# Substitutions in a Minibinder Against a ParB/Sulfiredoxin Domain-Containing Protein

The target is a ParB/Sulfiredoxin domain-containing protein from *Salipaludibacillus*.

Target sequence: MRLSVELIDLQPSQLYLNRNKLRTLIMEGFQAEEIESDPLPVIKYNGELVLIDGHTKAFLADQQGVKNITVKYLAEVDHLNMYQKNVNLCKQEEITLIRDLAKQIIPHEDFERQWVQKHKSTTASNKGIQNDQ

Starting binder: NYADEIFDELFDMNEEELKKAALEVIKLFKELGLEDYAEEFEAKLKKLLKEIDNAKDDKERAQRKIILAVAIGQYIQKAIKPIIDEEIKEELK

Modelled complex:
Amino acid sequence: MRLSVELIDLQPSQLYLNRNKLRTLIMEGFQAEEIESDPLPVIKYNGELVLIDGHTKAFLADQQGVKNITVKYLAEVDHLNMYQKNVNLCKQEEITLIRDLAKQIIPHEDFERQWVQKHKSTTASNKGIQNDQ
Amino acid sequence: NYADEIFDELFDMNEEELKKAALEVIKLFKELGLEDYAEEFEAKLKKLLKEIDNAKDDKERAQRKIILAVAIGQYIQKAIKPIIDEEIKEELK
Repeated sequence: MRLSVELIDLQPSQLYLNRNKLRTLIMEGFQAEEIESDPLPVIKYNGELVLIDGHTKAFLADQQGVKNITVKYLAEVDHLNMYQKNVNLCKQEEITLIRDLAKQIIPHEDFERQWVQKHKSTTASNKGIQNDQ
Repeated sequence: NYADEIFDELFDMNEEELKKAALEVIKLFKELGLEDYAEEFEAKLKKLLKEIDNAKDDKERAQRKIILAVAIGQYIQKAIKPIIDEEIKEELK
């Protein structure tokens, strides 16, 4: 289901932004209007709208002065517990608005080590068990 | 390439270096005849510098400095796009 929501109502579920991804989107000329064609996925958790992907695009839309973006509401997602844990991590670090991610833009190598490897270890363990079956 | 290196350097610049970089981009817009972009970025720069000066603490100031760096990167892309497009056309002829 497609919704127009205010950026200030989105709770991040990603603690960092990858500097390389940010550079790529900027240099490709990303404009917030592109989100209308490719809505960002959200879930509802504890009465909040939680952004589960597209944090760099949401951040750039905010920087471009956009107040509202198009999201797609997902009724069910795999790994809900992971997103709940990640939301709690964001709140612990005072990341409660998309614009708060400005202080969490880190080099690609640090993003891979501090974020992707944590989630890859959990996901790869599950995927490896499935693939070995 | 130079554009990727310039972008990465923006995140390491201090406030004075960022102001200088923004003014160079504005100057480039004017040299390119893109006065609407120059006026737009001048207004945004003034607002962002005021927000940096009004930051309550070092955390907020650092966050607002990064926001300025991102804005500069976006306007650099707008300034170089016509140049890149022309170079691609020359290589294809």

Every structure, gain, loss and neutral effect described here was computed, not measured.

## Trial 1: F7Y and K44A

Phe7, on the binder's first helix, lay against the target's Leu22, Arg23 and Ile26. Lys44, on the third helix, used its side chain to hydrogen-bond to the target backbone at Gln63. Predicted affinity after F7Y and K44A stood far below that of the parent, which was kept. The model gave no reliable placement for either new residue, so their contacts are unknown. One likely contributor is that alanine's short, nonpolar side chain cannot replace lysine's hydrogen bond, but the pair was not separated.

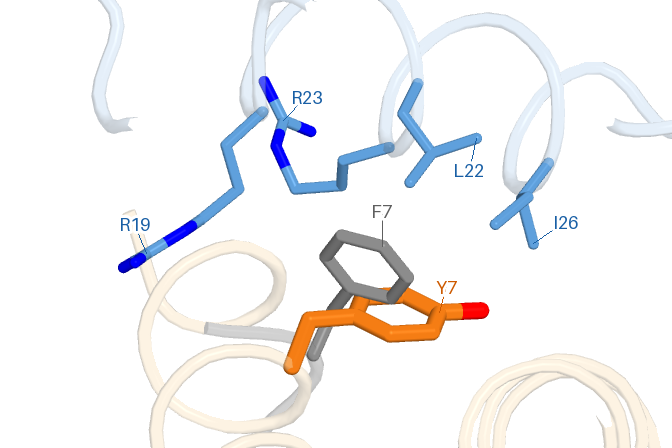
Close-up of F7Y, with the old side chain in gray, the new one in orange, and the target's Arg19, Leu22, Arg23 and Ile26 in blue. Throughout, dashed lines are the polar contacts of just the one model drawn; the text follows the consensus of the predictions, so the two can differ.

## Trial 2: F7E and I67P

The same Phe7 was replaced again, this time together with Ile67, a fourth-helix residue that rested on the target's Gln63. F7E and I67P were predicted to weaken binding to the target severely, and the parent stayed in place. Again, neither new side chain could be placed with confidence. Proline generally disrupts a helix when placed within one, which may account for part of the loss; the glutamate's share cannot be told apart.

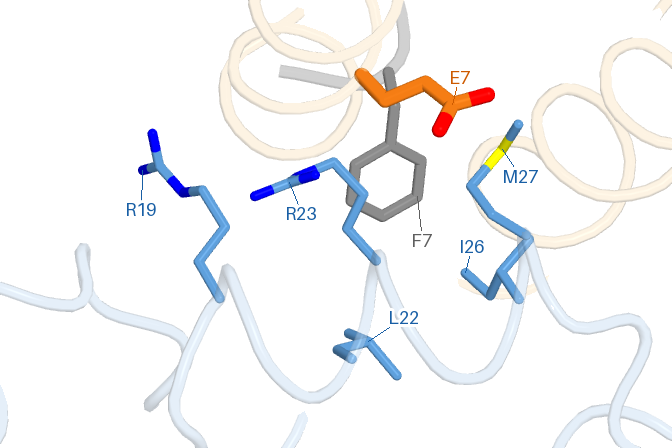
Close-up of F7E near the target's Leu22, Arg23 and Ile26.

## Trial 3: F7L and I66V

Here Phe7 became leucine, and Ile66, which touched the target's Ala102 from the fourth helix, became valine. With F7L and I66V in place, the binder was predicted to underperform the parent by a plain margin, so neither was carried forward. Leu7 met the target's Arg23 and Met27 but no longer Leu22 or Ile26, while Val66 kept Ala102 and added Ile105. Elsewhere, the binder's Asp12 gained a salt bridge with the target's Arg19, but Gln74 lost a hydrogen bond to the target's Gln64. Leucine is smaller than phenylalanine and has no aromatic ring, which probably left this nonpolar patch less well covered.

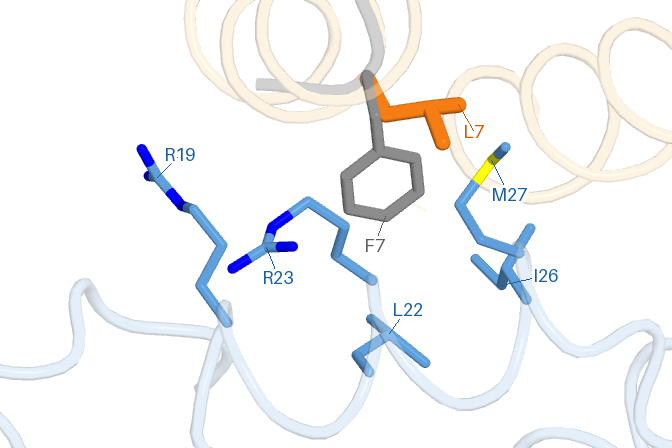
Close-up of F7L near the target's Arg23, Ile26 and Met27.

## Trial 4: Q63K and I66G

Both substitutions fell on the fourth helix. The binder's Gln63 hydrogen-bonded through its side chain to the target backbone at Arg99 and also touched Ala102; Ile66 touched Ala102 as well. Q63K and I66G in the binder, when compared with the parent, produced plainly tighter predicted binding, and the pair became the new parent. Lys63 reached the target's Arg99, Asp100 and Lys103 and formed a salt bridge with Asp100, whereas Gly66 made little contact. The hydrogen bonds from the binder's Lys44 and Gln74 were lost. Lysine's positive charge is compatible with Asp100's negative one, but the contacts do not settle which substitution brought the gain.

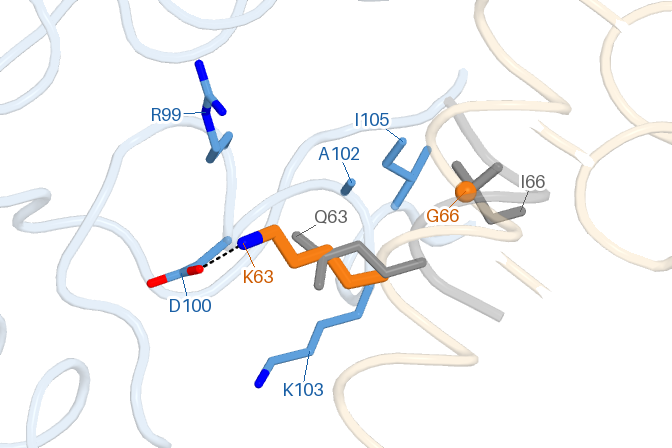
Close-up of Q63K and I66G near the target's Arg99, Asp100, Ala102 and Lys103.

## Trial 5: A3F and D4E

Attention moved to the start of the first helix. Ala3 had no steady contact with the target, while Asp4 touched the target's Arg23 and formed a salt bridge with it. Predicted affinity after A3F and D4E stood plainly above that of the parent, and both were carried forward. Phe3 now covered the target's Arg23, Ile26 and Met27, and Glu4 preserved the contact and salt bridge with Arg23. The likeliest reason is that a large aromatic side chain added nonpolar contact where alanine had offered none, though the two were tested only together.

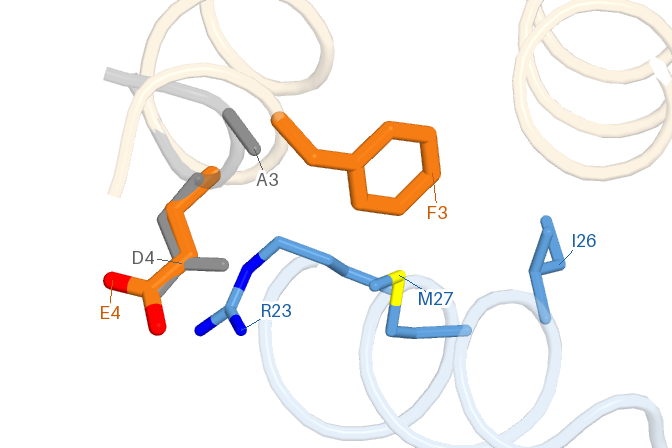
Close-up of A3F and D4E near the target's Arg23, Ile26 and Met27.

## Trial 6: F3T and F11L

The newly placed Phe3 was exchanged for threonine. Phe11, further along the same helix and in contact with the target's Arg19 and Ile105, was exchanged for leucine. F3T and F11L were predicted to weaken binding to the target by a large margin, and the parent was retained. The model could not settle on a position for either residue. Both replacements are smaller and lack an aromatic ring, so lost nonpolar contact is a reasonable inference, with the two contributions unresolved.

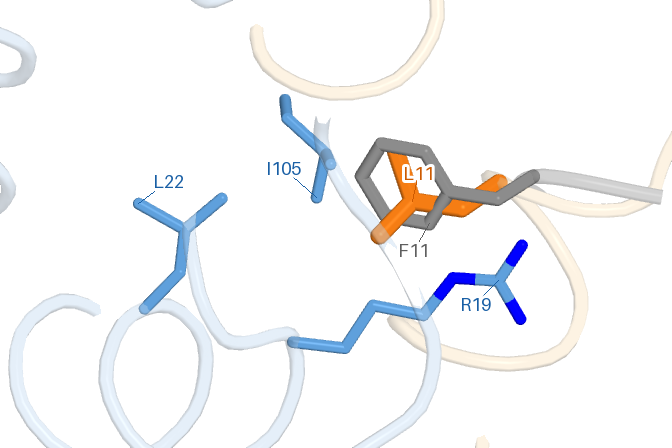
Close-up of F11L, laid onto the earlier design's pose, near the target's Arg19, Leu22 and Ile105.

## Trial 7: E4Y and A71R

Glu4 held the target's Arg23 by contact and salt bridge. Ala71, on the fourth helix, came only marginally near the target's Gln63. With E4Y and A71R in place, the binder was predicted to underperform the parent plainly, and both were dropped. Tyr4 still touched Arg23 but without a salt bridge; Arg71 gained a hydrogen bond to the target's Gln63. Nearby, the binder's Ile67 lost its own backbone hydrogen bond to that same glutamine. Tyrosine carries no negative charge to pair with Arg23, which may explain some of the loss.

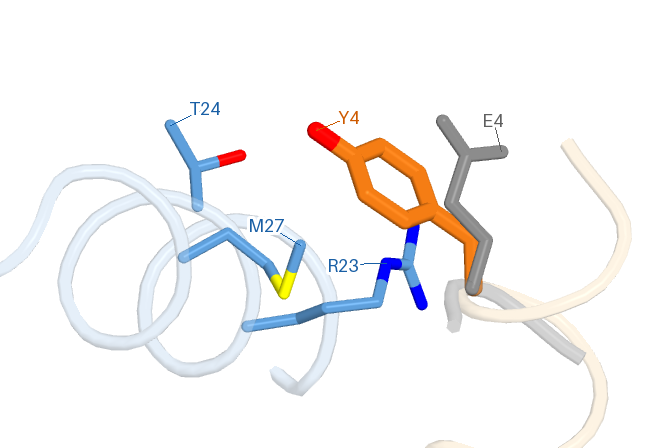
Close-up of E4Y near the target's Arg23, Thr24 and Met27.

## Trial 8: F3H and I67V

Phe3, against the target's Arg23, Ile26 and Met27, became histidine. Ile67, which touched the target's Gln63 and Ala102 and hydrogen-bonded to Gln63 through its own backbone, became valine. F3H and I67V in the binder, when compared with the parent, produced far looser predicted binding, and the parent was kept. His3 retained only Met27, and Val67 only Gln63. The binder's Glu4 also lost its salt bridge with Arg23. Histidine is smaller and more polar than phenylalanine, a probable handicap on this surface, although I67V may have contributed.

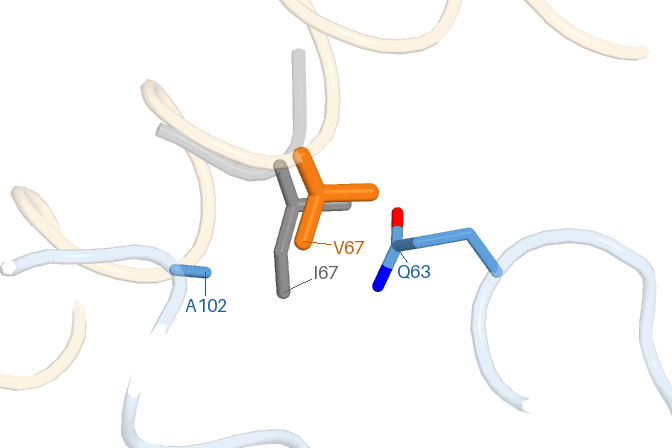
Close-up of I67V near the target's Gln63 and Ala102.

## Trial 9: G73A and Q74M

These neighbors sit on the fourth helix, facing the target's Ile26: Gly73 came only slightly near it, while Gln74 rested against it. Predicted affinity after G73A and Q74M stood plainly above that of the parent, and the pair was adopted. Ala73 remained a marginal contact, but Met74 covered the target's Ile26, Gln63 and Gln64. A nonpolar methionine probably suits Ile26 better than polar glutamine did, though any help from Ala73 was not isolated.

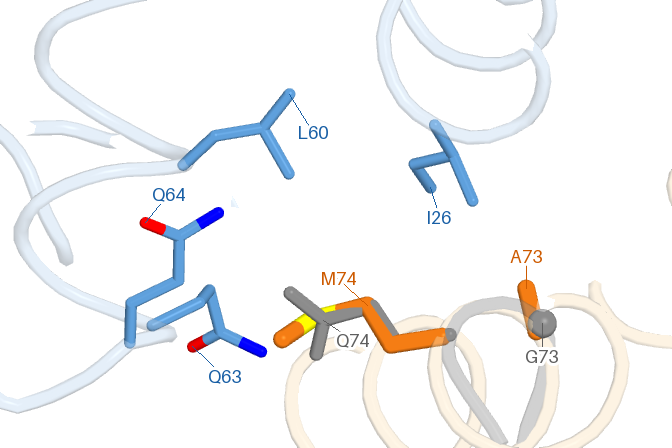
Close-up of Q74M and G73A near the target's Ile26, Gln63 and Gln64.

## Trial 10: D8E and V25T

Asp8, on the first helix, lay at the edge of contact with the target's Arg19 and Arg23. Val25, on the second helix, had no steady contact with the target. D8E and V25T were predicted to leave binding to the target about unchanged, and the parent stood. Glu8 formed salt bridges with both arginines, while Thr25 remained clear of the target. The contacts do not explain why the added salt bridges brought no predicted gain.

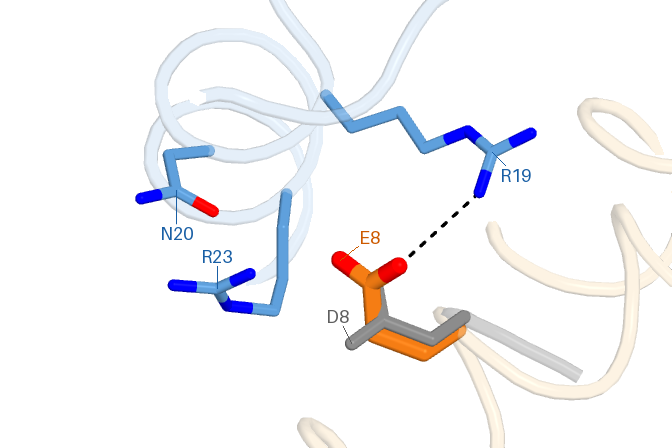
Close-up of D8E near the target's Arg19, Asn20 and Arg23.

## Trial 11: E9K and A43E

Glu9, on the first helix, and Ala43, on the third, both lacked steady contact with the target. With E9K and A43E in place, the binder was predicted to match the parent closely, and neither was carried forward. Lys9 and Glu43 made no steady contact either. The simplest inference is that altering charge this far from the target left the interface largely undisturbed.

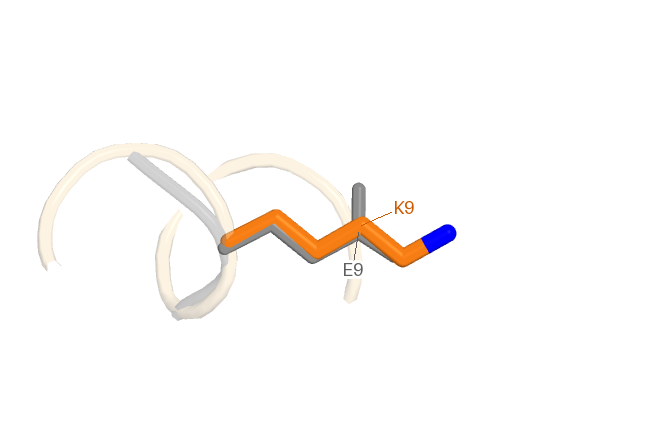
Close-up of E9K, with no target residue close enough to be drawn.

## Trial 12: M74L and Q77M

Met74 covered the target's Ile26, Gln63 and Gln64; Gln77, further along the helix, touched the target's Ile26 and Met27. M74L and Q77M in the binder, when compared with the parent, produced roughly equivalent predicted binding, so the parent was unchanged. Leu74 kept only Ile26, while Met77 touched the same residues as glutamine had. Both new side chains are nonpolar and can rest against Ile26, which may be why little changed.

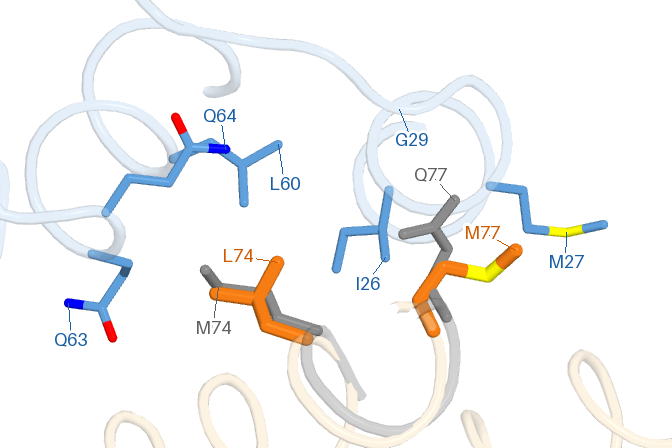
Close-up of M74L and Q77M near the target's Ile26, Met27, Gln63 and Gln64.

## Trial 13: D8V and A73F

Asp8 lay near the target's Arg19 and Arg23, and Ala73 near Ile26, both only marginally in contact. Predicted affinity after D8V and A73F stood far below that of the parent, and both were abandoned. Val8 stayed slightly in touch with Arg19. Phe73 reached the target's Arg23, Ile26 and Met27, but Phe3 lost its contact with Arg23. The bulky new ring may have competed with Phe3 for the same surface; the effect of D8V was not separated.

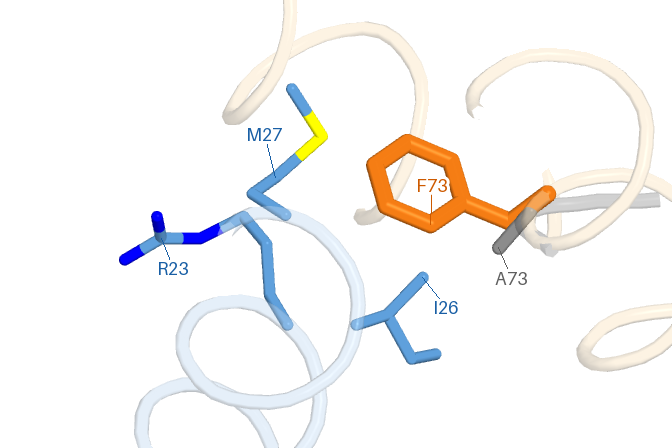
Close-up of A73F near the target's Arg23, Ile26 and Met27.

## Trial 14: K63N and I84L

The binder's Lys63 touched the target's Arg99, Asp100 and Lys103 and formed a salt bridge with Asp100. Ile84, late in the fourth helix, came only slightly near Met27. K63N and I84L were predicted to leave binding to the target about unchanged, and the parent was kept. The side chain of Asn63 hydrogen-bonded to the target backbone at Arg99 and Asp100, while Leu84 had no steady contact. Asparagine's polar group may have compensated for the lost salt bridge.

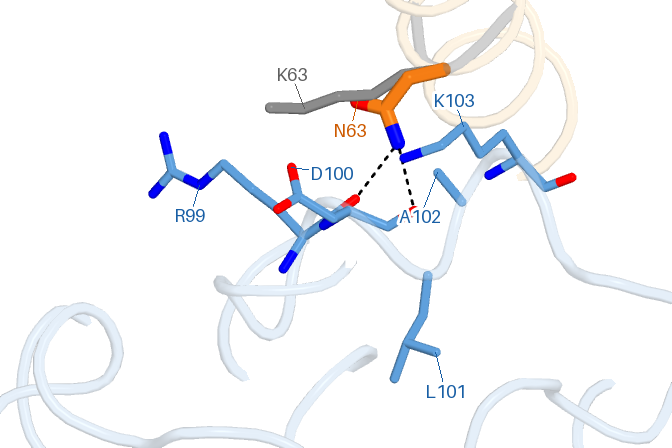
Close-up of K63N near the target's Arg99, Asp100 and Lys103.

## Trial 15: D8N and K63M

Lys63 was replaced once more, now by methionine, alongside the marginally placed Asp8. With D8N and K63M in place, the binder was predicted to match the parent closely, and the parent stayed. Met63 still touched the target's Asp100 and Lys103, though without a salt bridge, and Asn8 came slightly near Arg19. The result suggests that a charge at position 63 is not essential, provided the side chain still reaches this surface.

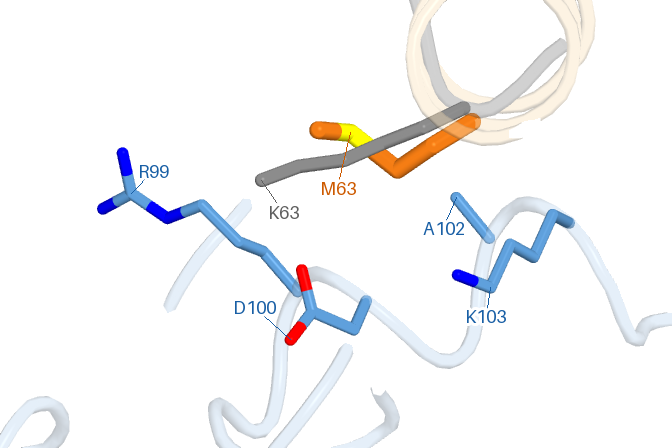
Close-up of K63M near the target's Arg99, Asp100 and Lys103.

## Trial 16: F3Y and A73R

Phe3 covered the target's Arg23, Ile26 and Met27, and Ala73 sat just beside Ile26. F3Y and A73R in the binder, when compared with the parent, produced far looser predicted binding, and neither was retained. Tyr3 had no steady contact with the target, while Arg73 rested on Ile26. A large, charged side chain in alanine's place may have disturbed the neighboring contacts, but F3Y could also be responsible.

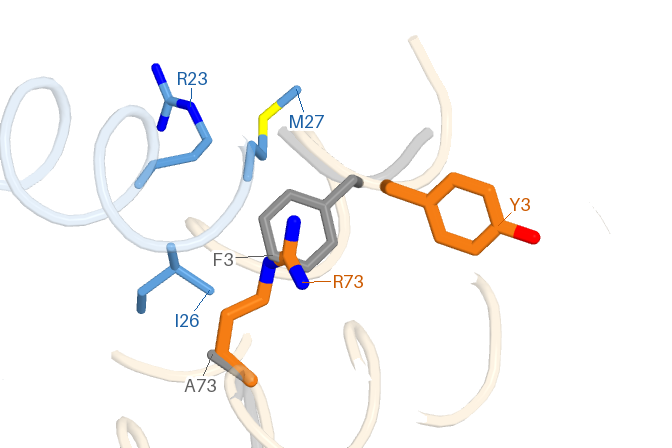
Close-up of F3Y and A73R near the target's Arg23, Ile26 and Met27.

## Trial 17: E4V and K63R

Glu4 touched the target's Arg23, and Lys63 paired with Asp100 while touching Arg99 and Lys103. Predicted affinity after E4V and K63R stood plainly below that of the parent, which was kept. Val4 still touched Arg23. Arg63 preserved the salt bridge with Asp100 but brought its positive charge close to the target's Arg99. Losing glutamate's negative charge beside Arg23 is one likely contributor, though K63R clouds the reading.

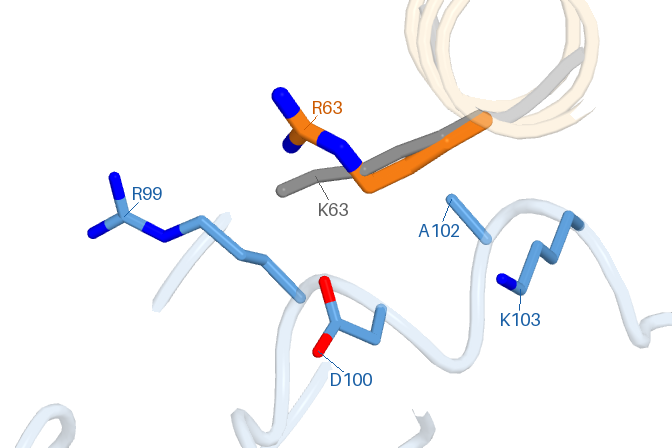
Close-up of K63R near the target's Arg99, Asp100 and Lys103.

## Trial 18: K59E and A73V

Lys59, early in the fourth helix, came only slightly near the target's Glu94 and Lys103; Ala73 was similarly close to Ile26. K59E and A73V were predicted to weaken binding to the target plainly, and both were discarded. Glu59 formed a salt bridge with Lys103, and Val73 made firmer contact with Ile26. Valine's extra bulk may have been unwelcome at position 73 despite that contact, but K59E cannot be ruled out.

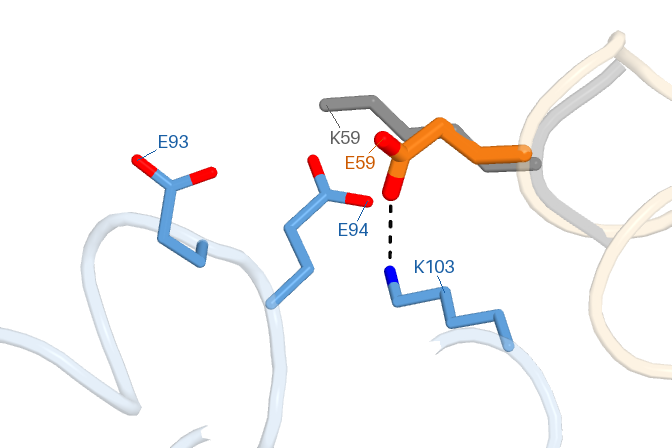
Close-up of K59E near the target's Glu93, Glu94 and Lys103.

## Trial 19: F11Y and V70N

Phe11 touched the target's Arg19 and Ile105, and Val70, on the fourth helix, touched Phe59 and Gln63. With F11Y and V70N in place, the binder was predicted to underperform the parent by a large margin, and the parent stood. Tyr11 kept its contacts and added Leu22, while Asn70 kept only Phe59. A polar asparagine is a poor match for the nonpolar ring of Phe59, a plausible but unisolated cause.

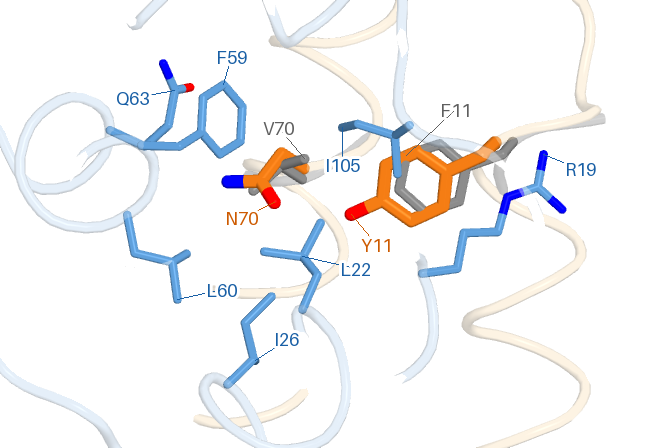
Close-up of V70N and F11Y near the target's Arg19, Leu22, Phe59, Gln63 and Ile105.

## The Best Design and What the Target Wants

The best design was the parent established in trial 9, carrying A3F, D4E, Q63K, I66G, G73A and Q74M. It was predicted to bind far more tightly than the starting binder.

Best design: NYFEEIFDELFDMNEEELKKAALEVIKLFKELGLEDYAEEFEAKLKKLLKEIDNAKDDKERAKRKGILAVAIAMYIQKAIKPIIDEEIKEELK

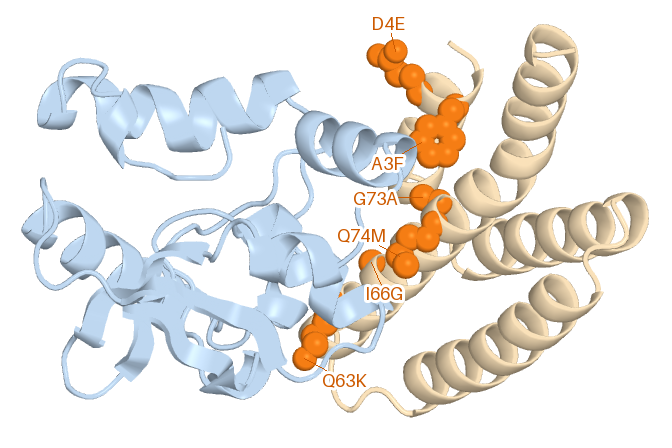
The whole final complex, with the target in pale blue, the binder in pale orange, and the side chains that differ from the start as orange spheres.

The predictions favor a first helix that presents phenylalanine at positions 3, 7 and 11 to the target's Arg19, Leu22, Arg23, Ile26, Met27 and Ile105. Every replacement tried at these positions belonged to a losing pair, even tyrosine, so keeping all three is the cautious choice. Position 4 appears to want an acidic residue beside Arg23: aspartate and glutamate both served, while tyrosine and valine appeared in losing pairs.

On the fourth helix, position 74 favors a nonpolar side chain against Ile26, with methionine and leucine about equal. Position 73 seems to need a small residue: alanine was carried forward, whereas phenylalanine, arginine and valine all came in losing pairs. Position 63 is more forgiving. Lysine, asparagine and methionine performed similarly near Asp100, while arginine's part in a loss remains unresolved. Ile67 and Val70 are best left nonpolar, and proline avoided within the helix, though these lessons also rest on paired substitutions. Lys44, with its hydrogen bond to the target backbone, is prudently kept.

Finally, a new contact is not in itself a gain. Added salt bridges at positions 8 and 59 brought no predicted improvement, and a larger contact at position 73 accompanied a large predicted loss. The predictions favor nonpolar side chains that fit together over the nonpolar patch, with charge placed where it complements the target.